The target is a protein from Paenibacillaceae that contains a 2Fe-2S iron-sulfur cluster binding domain. The site in question is made mostly of loops, along with a short piece of strand near the N-terminus.

Target sequence: MPTDRHTVSFNPDGKSVTVKAGTTLLTAARAAGVRIPVRCEGKMGCLMCKVTLEPPQAGVLPPAEGERRKLGGSLDAGTRLACQAKVCGDVSVTTPEDPLKRAVRLQLERQNQADDDFWR

Starting nanobody (VHH): QWQLVESGGGLVQAGGSLRLSCTASGFTFSNYAMGWYRQTAGNEREWVALILPSGTTFYADSVKGRFTISRDNAKNTVYLQMNSLKPEDTAVYYCTAEDSYSPERYKQYWGQGTPVTVSS

The two are predicted to dock like this:
Amino acid sequence: MPTDRHTVSFNPDGKSVTVKAGTTLLTAARAAGVRIPVRCEGKMGCLMCKVTLEPPQAGVLPPAEGERRKLGGSLDAGTRLACQAKVCGDVSVTTPEDPLKRAVRLQLERQNQADDDFWR
Amino acid sequence: QWQLVESGGGLVQAGGSLRLSCTASGFTFSNYAMGWYRQTAGNEREWVALILPSGTTFYADSVKGRFTISRDNAKNTVYLQMNSLKPEDTAVYYCTAEDSYSPERYKQYWGQGTPVTVSS
Repeated sequence: MPTDRHTVSFNPDGKSVTVKAGTTLLTAARAAGVRIPVRCEGKMGCLMCKVTLEPPQAGVLPPAEGERRKLGGSLDAGTRLACQAKVCGDVSVTTPEDPLKRAVRLQLERQNQADDDFWR
Repeated sequence: QWQLVESGGGLVQAGGSLRLSCTASGFTFSNYAMGWYRQTAGNEREWVALILPSGTTFYADSVKGRFTISRDNAKNTVYLQMNSLKPEDTAVYYCTAEDSYSPERYKQYWGQGTPVTVSS
């Protein structure tokens, strides 16, 4: 009767998936078709799989000592390593912005700021 | 108005056993994930165990095989059976309740704690 499946929602993609408790956020992202960058294949060495939870730490198991040491105070802001964070409830996950998309966005913001200054 | 009240702490010799209890009121107990944390002087609180509404359990590596978390929904009570106690298990133990079904309404409730001392 009790089910042990939980919904993981990914932002900004707007995708979601239902997974078993104990599934990592990285595995959930792959099941939902959401890309999360990794280089260490989930071994925590590269810290590229950072995601942000809102509310902080809702719906995931508390971090193990190794993850706590690597993330430190970022944990209070809701940062987790997707390869390490395991689902234990419904969770809302914000994935990092693609570096290329960030570079384009920053360039567009510089253009918009220059145009505004010109007409002032 | 919610409440979590821990009991069962005390002084015990190494190798001994204790059973902690935590009785909840003011929320729908059967819908909450229940857990235990512990804190030694001068350190951050350390997660110990979690039990989901489904009955699925999770443990910190340091207590796995020695501690057992269980719940009795009829009594609104969560238990921590602590066996093979070691001096490093000496801490104040805190009961927690988490609403893991609603990230946007996430709440974590804490009891006041019950001290456990394990003598060598």

All structures and outcomes here were computed rather than measured, so experiments could disagree. A script chose the edits, applying each step to the best design so far. Edits always refer to the binder, and numbering runs sequentially along each chain, without an antibody scheme.

## Step 1: L52P

L52P put a proline into CDR2. The starting design had no reliable placement on the target, so the leucine had no assignable contacts. Predicted affinity for the variant went down, and the edit was dropped. The variant could not be placed either, leaving no contacts to explain the result.

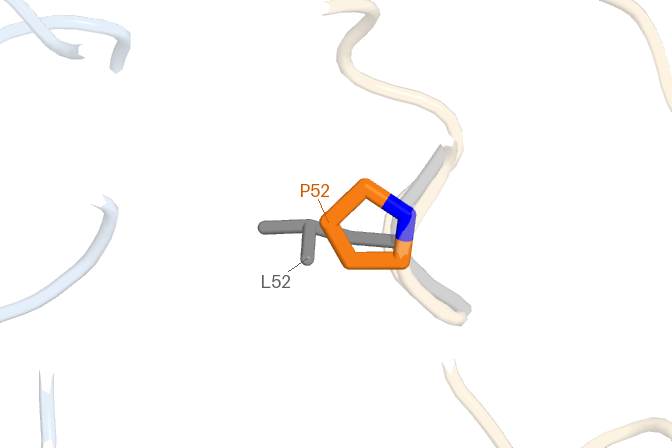
L52P, with the old binder laid onto the new pose, the old side chain gray and the new one orange; target residues, blue in close-ups, are too distant to appear here. Only one of the repeated predictions is pictured each time, with dashes for its possible hydrogen bonds; some don't hold up in repeat predictions, and the text doesn't count them.

## Step 2: E104P

E104P replaced a CDR3 glutamate, also without assignable contacts. Once it was made, predicted recognition of the target improved, and the edit was kept. The binder now had a defined position, with its P104 grazing target P55. So light a contact suggests that the benefit came from stiffening the loop or removing a charge.

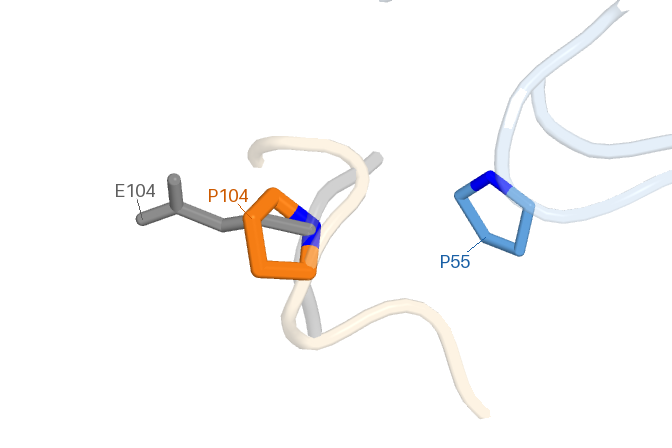
E104P beside target P55.

## Step 3: P53W

P53W replaced a CDR2 proline that brushed target P2. With tryptophan included, the binder was predicted to fall far short of the best design so far, so proline stayed. The variant no longer docked convincingly. The large indole may have been hard to accommodate at this edge of the interface.

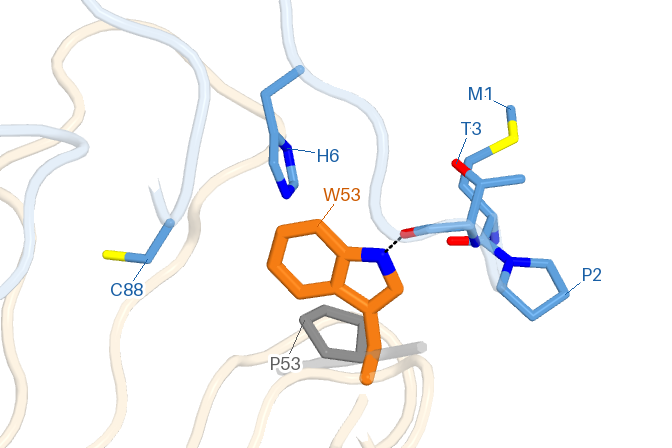
P53W with target M1, P2, T3, H6 and C88.

## Step 4: S54G and S100N

In CDR2, S54 rested against target D4, while S100 in CDR3 skimmed target G89 and D90. Relative to the best design so far, S54G and S100N made the modelled interaction much stronger, and both were carried forward.

The binder shifted, and the backbones of its G54, G55 and T56 now hydrogen-bonded to target D4, with binder L52 packing against the same aspartate. Binder N100 had no persistent contact. Glycine allows backbone angles that other residues disfavor, so it plausibly let CDR2 curl around the aspartate, although the edits were not tested separately.

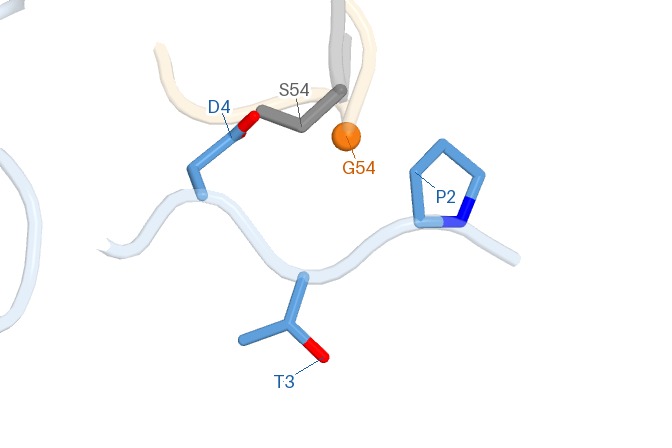
S54G with target P2, T3 and D4.

## Step 5: G55I and F58R

Both edits fell in CDR2, where the G55 backbone bonded to target D4 and F58 lay against target A21, G22 and L61. For the variant with G55I and F58R, computed affinity declined sharply, and it was discarded. No dependable binding arrangement remained. A branched isoleucine could have distorted the turn, and arginine brought charge to a largely nonpolar patch. Either might have been enough.

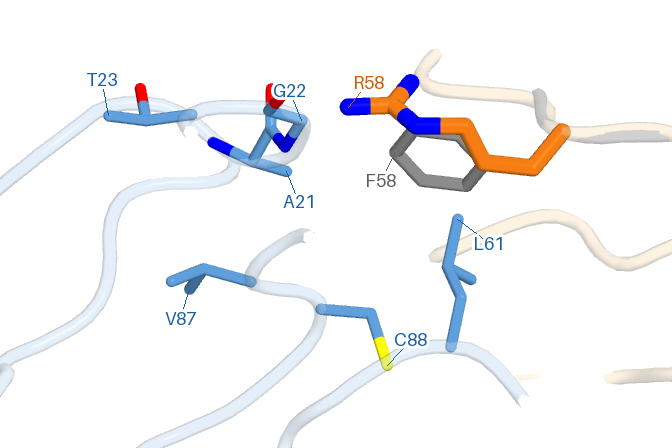
F58R, with the variant laid onto the earlier pose, near target A21, G22, L61 and C88.

## Step 6: F58L and Y106L

These edits swapped aromatic rings for leucines: binder F58 covered target A21, G22 and L61, and Y106 in CDR3 leaned on target A58. Predicted affinity went down, and neither edit was kept.

Binder L106 still reached target A58, but binder L58 retained only target L61. Binder K64 also came close to the like-charged target K86. Reduced packing and charge repulsion were both plausible costs.

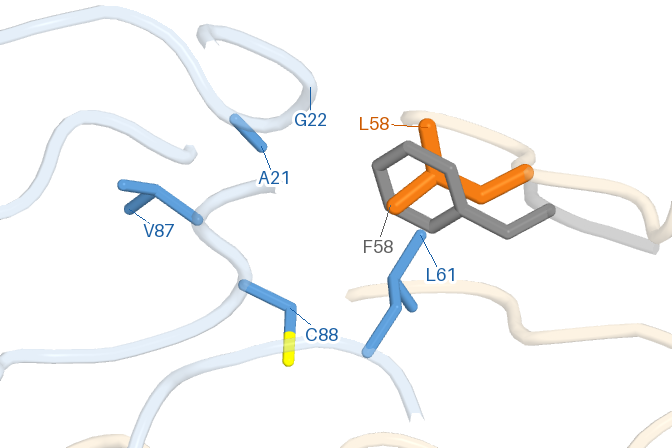
F58L with target A21, G22, L61, V87 and C88.

## Step 7: P53M

P53M changed the CDR2 proline, by now in faint contact with target D4. With this edit made, predicted recognition continued essentially unaltered, and proline was retained. Methionine made the same faint contact. Proline itself therefore seemed dispensable, and a flexible chain may have fitted where tryptophan, in an earlier design, had not.

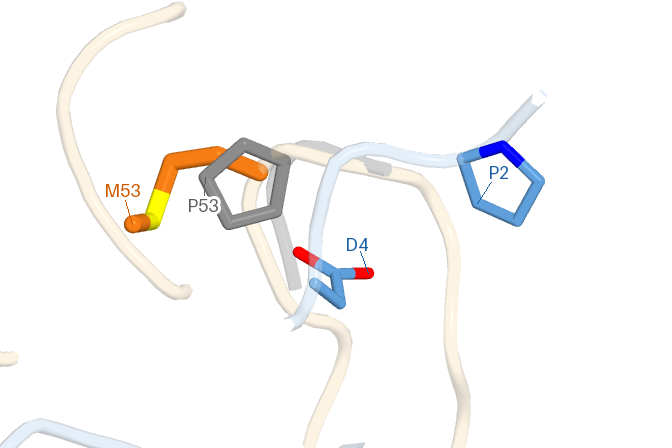
P53M with target P2 and D4.

## Step 8: L50M, G54L and Y101Q

Binder L50 sat against target C88, the G54 backbone bonded to target D4, and Y101 in CDR3 just reached target D90. With L50M, G54L and Y101Q included, the binder was expected to bind far more weakly than the best design so far, and all were dropped.

Binder M50 and Q101 preserved their predecessors' contacts. However, the binder shifted, its L54 only brushed target T3 and D4, and the backbone bonds from positions 54 and 55 disappeared. That made G54L the likeliest cause, without isolating it.

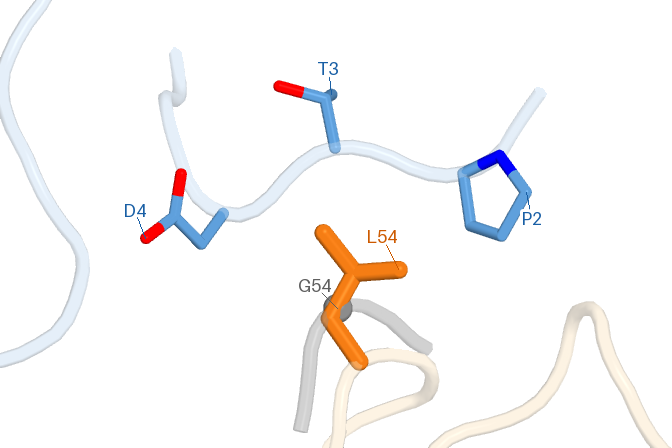
G54L with target P2, T3 and D4.

## Step 9: G54P

G54P alone replaced the glycine whose backbone bonded to target D4. Against the best design so far, it made the predicted interaction much weaker, so glycine stayed. The variant had no trustworthy placement. Proline lacks a backbone NH and restricts backbone angles, so it probably could not reproduce the turn around the aspartate.

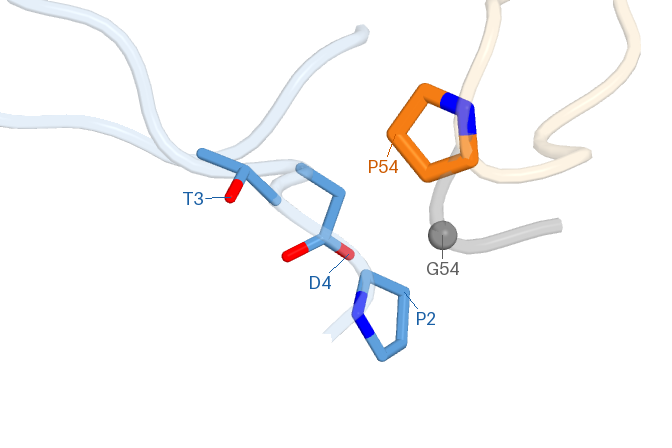
G54P with target P2, T3 and D4.

## Step 10: L52F and F58L

Binder L52 contacted target D4 and C88, while binder F58 covered target A21, G22 and L61. For the variant carrying L52F and F58L, modelled affinity declined steeply, and it was set aside.

In a shifted pose, binder F52 added target H6 and A21 to its partners, and L58 kept those of the phenylalanine. Binder T56, S102 and P103 picked up target K20, D90 and P55, respectively, while binder L50 lost target C88 and binder Y106 lost target A58. These contacts did not readily explain so large a loss: touching more of the target did not mean a better fit.

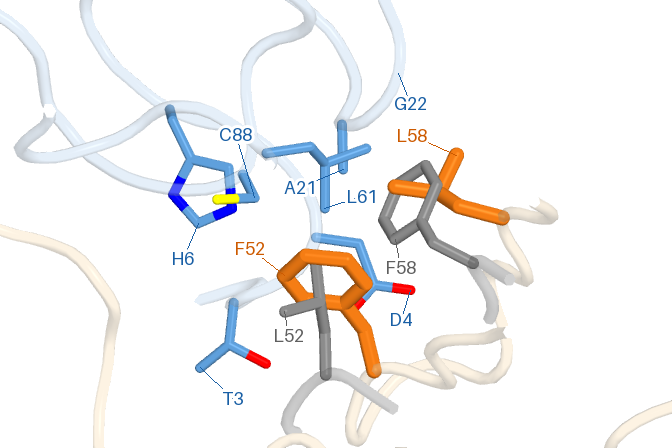
L52F and F58L with target D4, H6, A21, G22, L61 and C88.

## Step 11: E98R, N100T and K107E

E98R, N100T and K107E changed CDR3 residues that had no lasting contact with the target. Predicted affinity went up, and all three entered the best design so far.

Binder T100 nestled against target C88 and G89 and formed a backbone-to-backbone hydrogen bond with target D90. Binder R98 grazed target Q57, E107 remained unengaged, and P104 settled more firmly on target P55. The new anchoring at position 100 was a plausible reason, though the charge swaps may also have helped shape the loop.

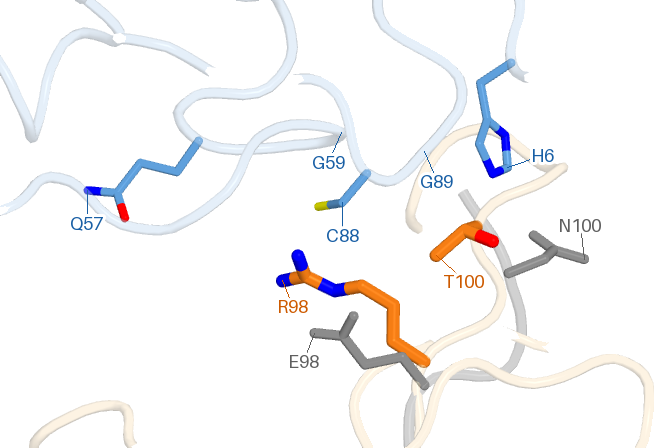
N100T and E98R with target H6, Q57, G59, C88 and G89.

## Step 12: S30Y, L52F and G55S

S30 in CDR1 had no regular partner, binder L52 lay against target D4 and C88, and the G55 backbone bonded to target D4. Once S30Y, L52F and G55S were made, predicted recognition deteriorated badly, and the set was rejected. The binder could no longer be placed with confidence. The CDR2 edits were the likelier culprits, since both added bulk around the aspartate.

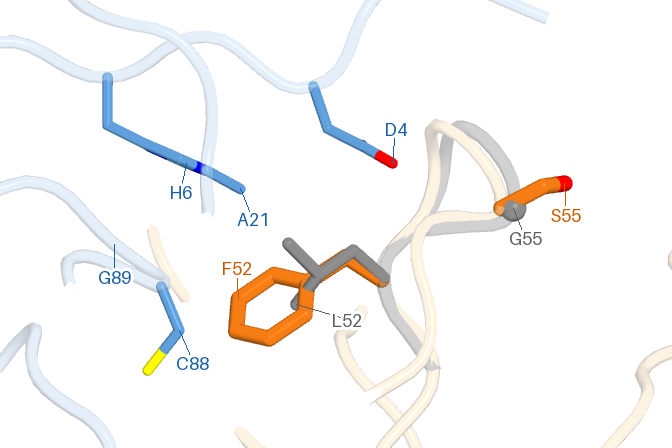
L52F and G55S, with the variant laid onto the earlier pose, near target D4, H6, A21 and C88.

## Step 13: F58L

Here F58L came alone, removing the ring that covered target A21, G22 and L61. With it, the binder was predicted to trail the best design so far by a wide margin, so phenylalanine stayed. The binder adopted a different pose, in which L58 had no stable contact. Hydrophobicity alone was apparently insufficient, and the broad, flat ring probably helped set the binder's orientation.

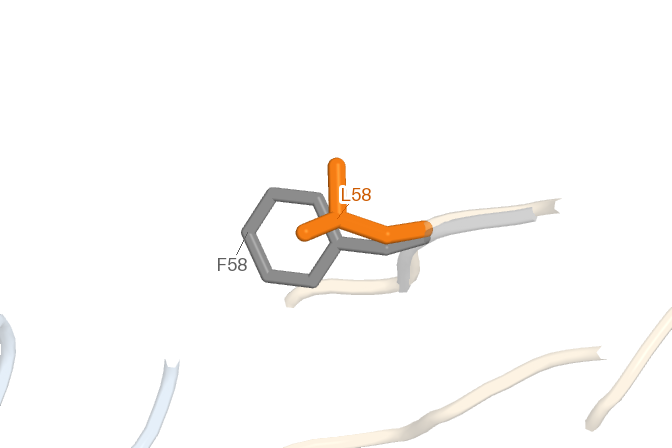
F58L, with the old binder laid onto the new pose and no target residue near enough to draw.

## Step 14: G54S, R98K and T100P

Binder G54 bonded to target D4, R98 lightly met target Q57, and T100 engaged target C88, G89 and D90. Relative to the best design so far, G54S, R98K and T100P made the computed interaction far weaker, and none was kept. No credible docking remained. Serine may have strained the CDR2 turn while proline disrupted the CDR3 backbone bond, but their shares could not be separated.

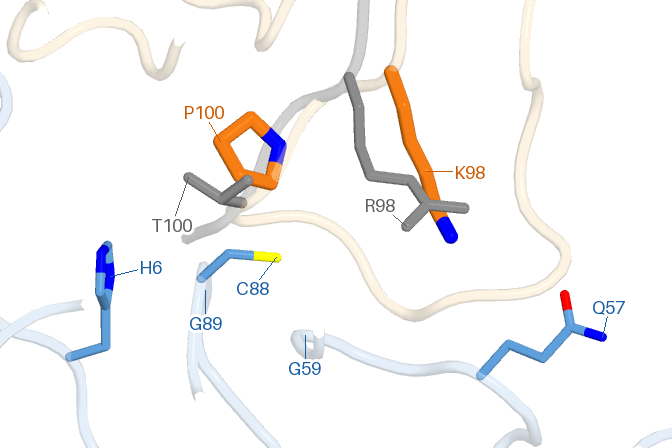
T100P and R98K with target H6, Q57, G59, C88 and G89.

## Step 15: T100N

T100N replaced the threonine that lay against target C88 and G89 and bonded to the backbone of target D90. Predicted affinity held about steady, and threonine was retained.

Binder N100 kept the backbone bond and the packing on target G89, and it hydrogen-bonded to the backbone of target C88. Binder P104 lost its packing against target P55. Either small polar residue seemed to serve, suggesting that threonine alone did not explain the gain in step 11.

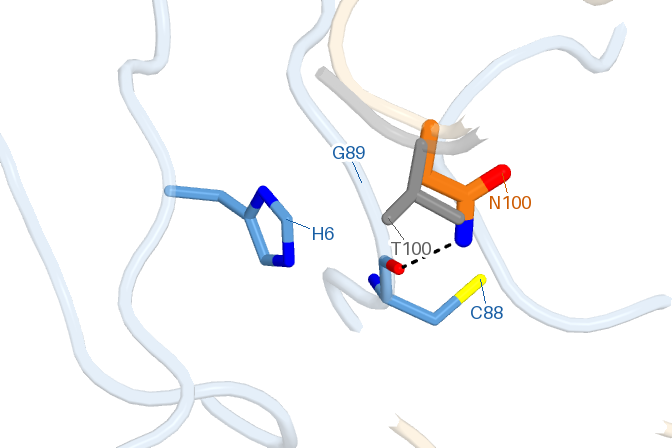
T100N with target H6, C88 and G89.

## Step 16: P53K and F58D

P53K and F58D put charges into CDR2, where P53 skimmed target M1 and D4, and F58 covered target A21, G22 and L61. Predicted affinity went down sharply, and both were dropped. The binder docked differently, with K53 brushing target Q107 and D58 finding no consistent partner. Losing the ring probably mattered most, given step 13 and the cost of burying a carboxylate against a nonpolar surface.

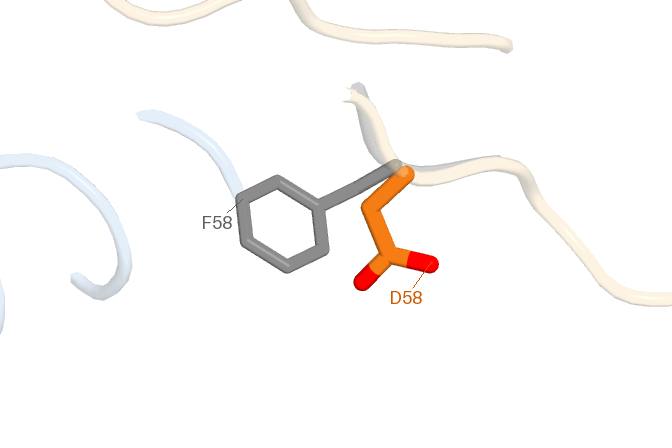
F58D, with the old binder laid onto the new pose and no target residue within drawing range.

## Step 17: N31S, G54S and T100N

N31 in CDR1 had no sustained contact, binder G54 bonded to target D4, and binder T100 engaged target C88, G89 and D90. With N31S, G54S and T100N made, predicted recognition deteriorated, and the variant was not kept.

Binder S54 touched and hydrogen-bonded to target D4, but the pose shifted. Binder L52 and G55 lost their contacts with that aspartate, and framework W47 lost target L61. Binder N100 engaged target C88 and G89 without the backbone bond to target D90. Since T100N alone had been neutral and S31 made no steady contact, G54S was the main suspect.

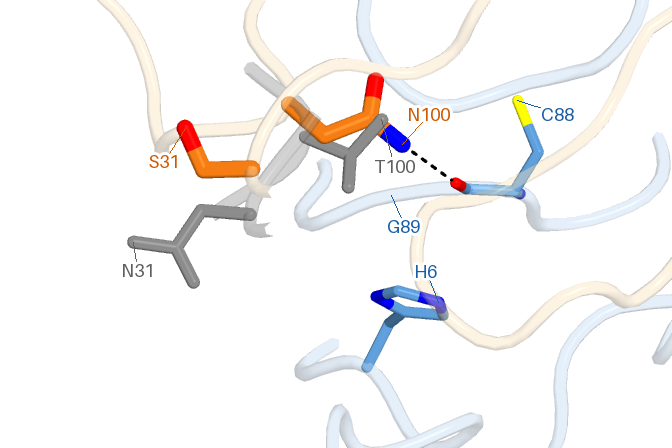
T100N and N31S with target H6, C88 and G89.

## The final design and what the target wants

The best design overall came from step 11 and differed from the start by S54G, E98R, S100T, E104P and K107E. It was predicted to bind far better than the starting nanobody, with moderate confidence in the modelled interface.

Final sequence: QWQLVESGGGLVQAGGSLRLSCTASGFTFSNYAMGWYRQTAGNEREWVALILPGGTTFYADSVKGRFTISRDNAKNTVYLQMNSLKPEDTAVYYCTARDTYSPPRYEQYWGQGTPVTVSS

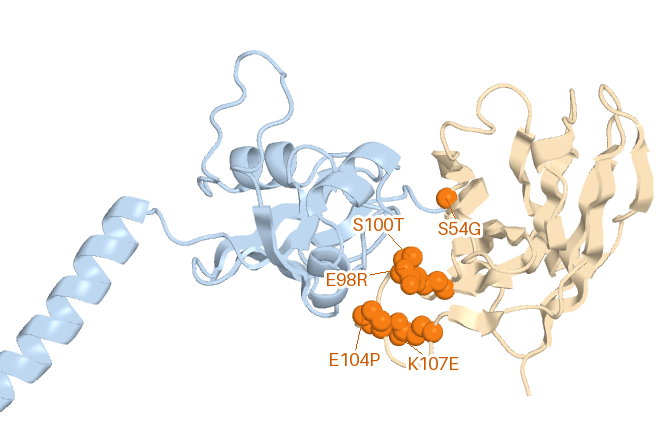
The final complex, with the target pale blue, the binder pale orange and the side chains that differ from the start as orange spheres.

The predictions favored a CDR2 that wrapped target D4 in backbone hydrogen bonds from G54, G55 and T56, with a further bond from the threonine side chain. Glycine at 54 and phenylalanine at 58, over target A21, G22 and L61, were the best-supported preferences. Binder L50 and L52 supplied aliphatic packing against target C88, and framework W47, which was never edited, covered target L61 and P62.

In CDR3, the predictions favored proline at 104 beside target P55, and a small polar residue at 100, threonine or asparagine, whose backbone could pair with target D90. Binder Y101 rested against target H6, while R98 and E107 may have helped indirectly.

The edits to avoid, by these predictions, were replacing the ring at binder position 58, adding a side chain at 54, and putting proline at 52 or tryptophan at 53, where methionine was tolerated. Phenylalanine at 52, side chains at 55 and proline at 100 also looked unfavorable, though they were only tried alongside other edits.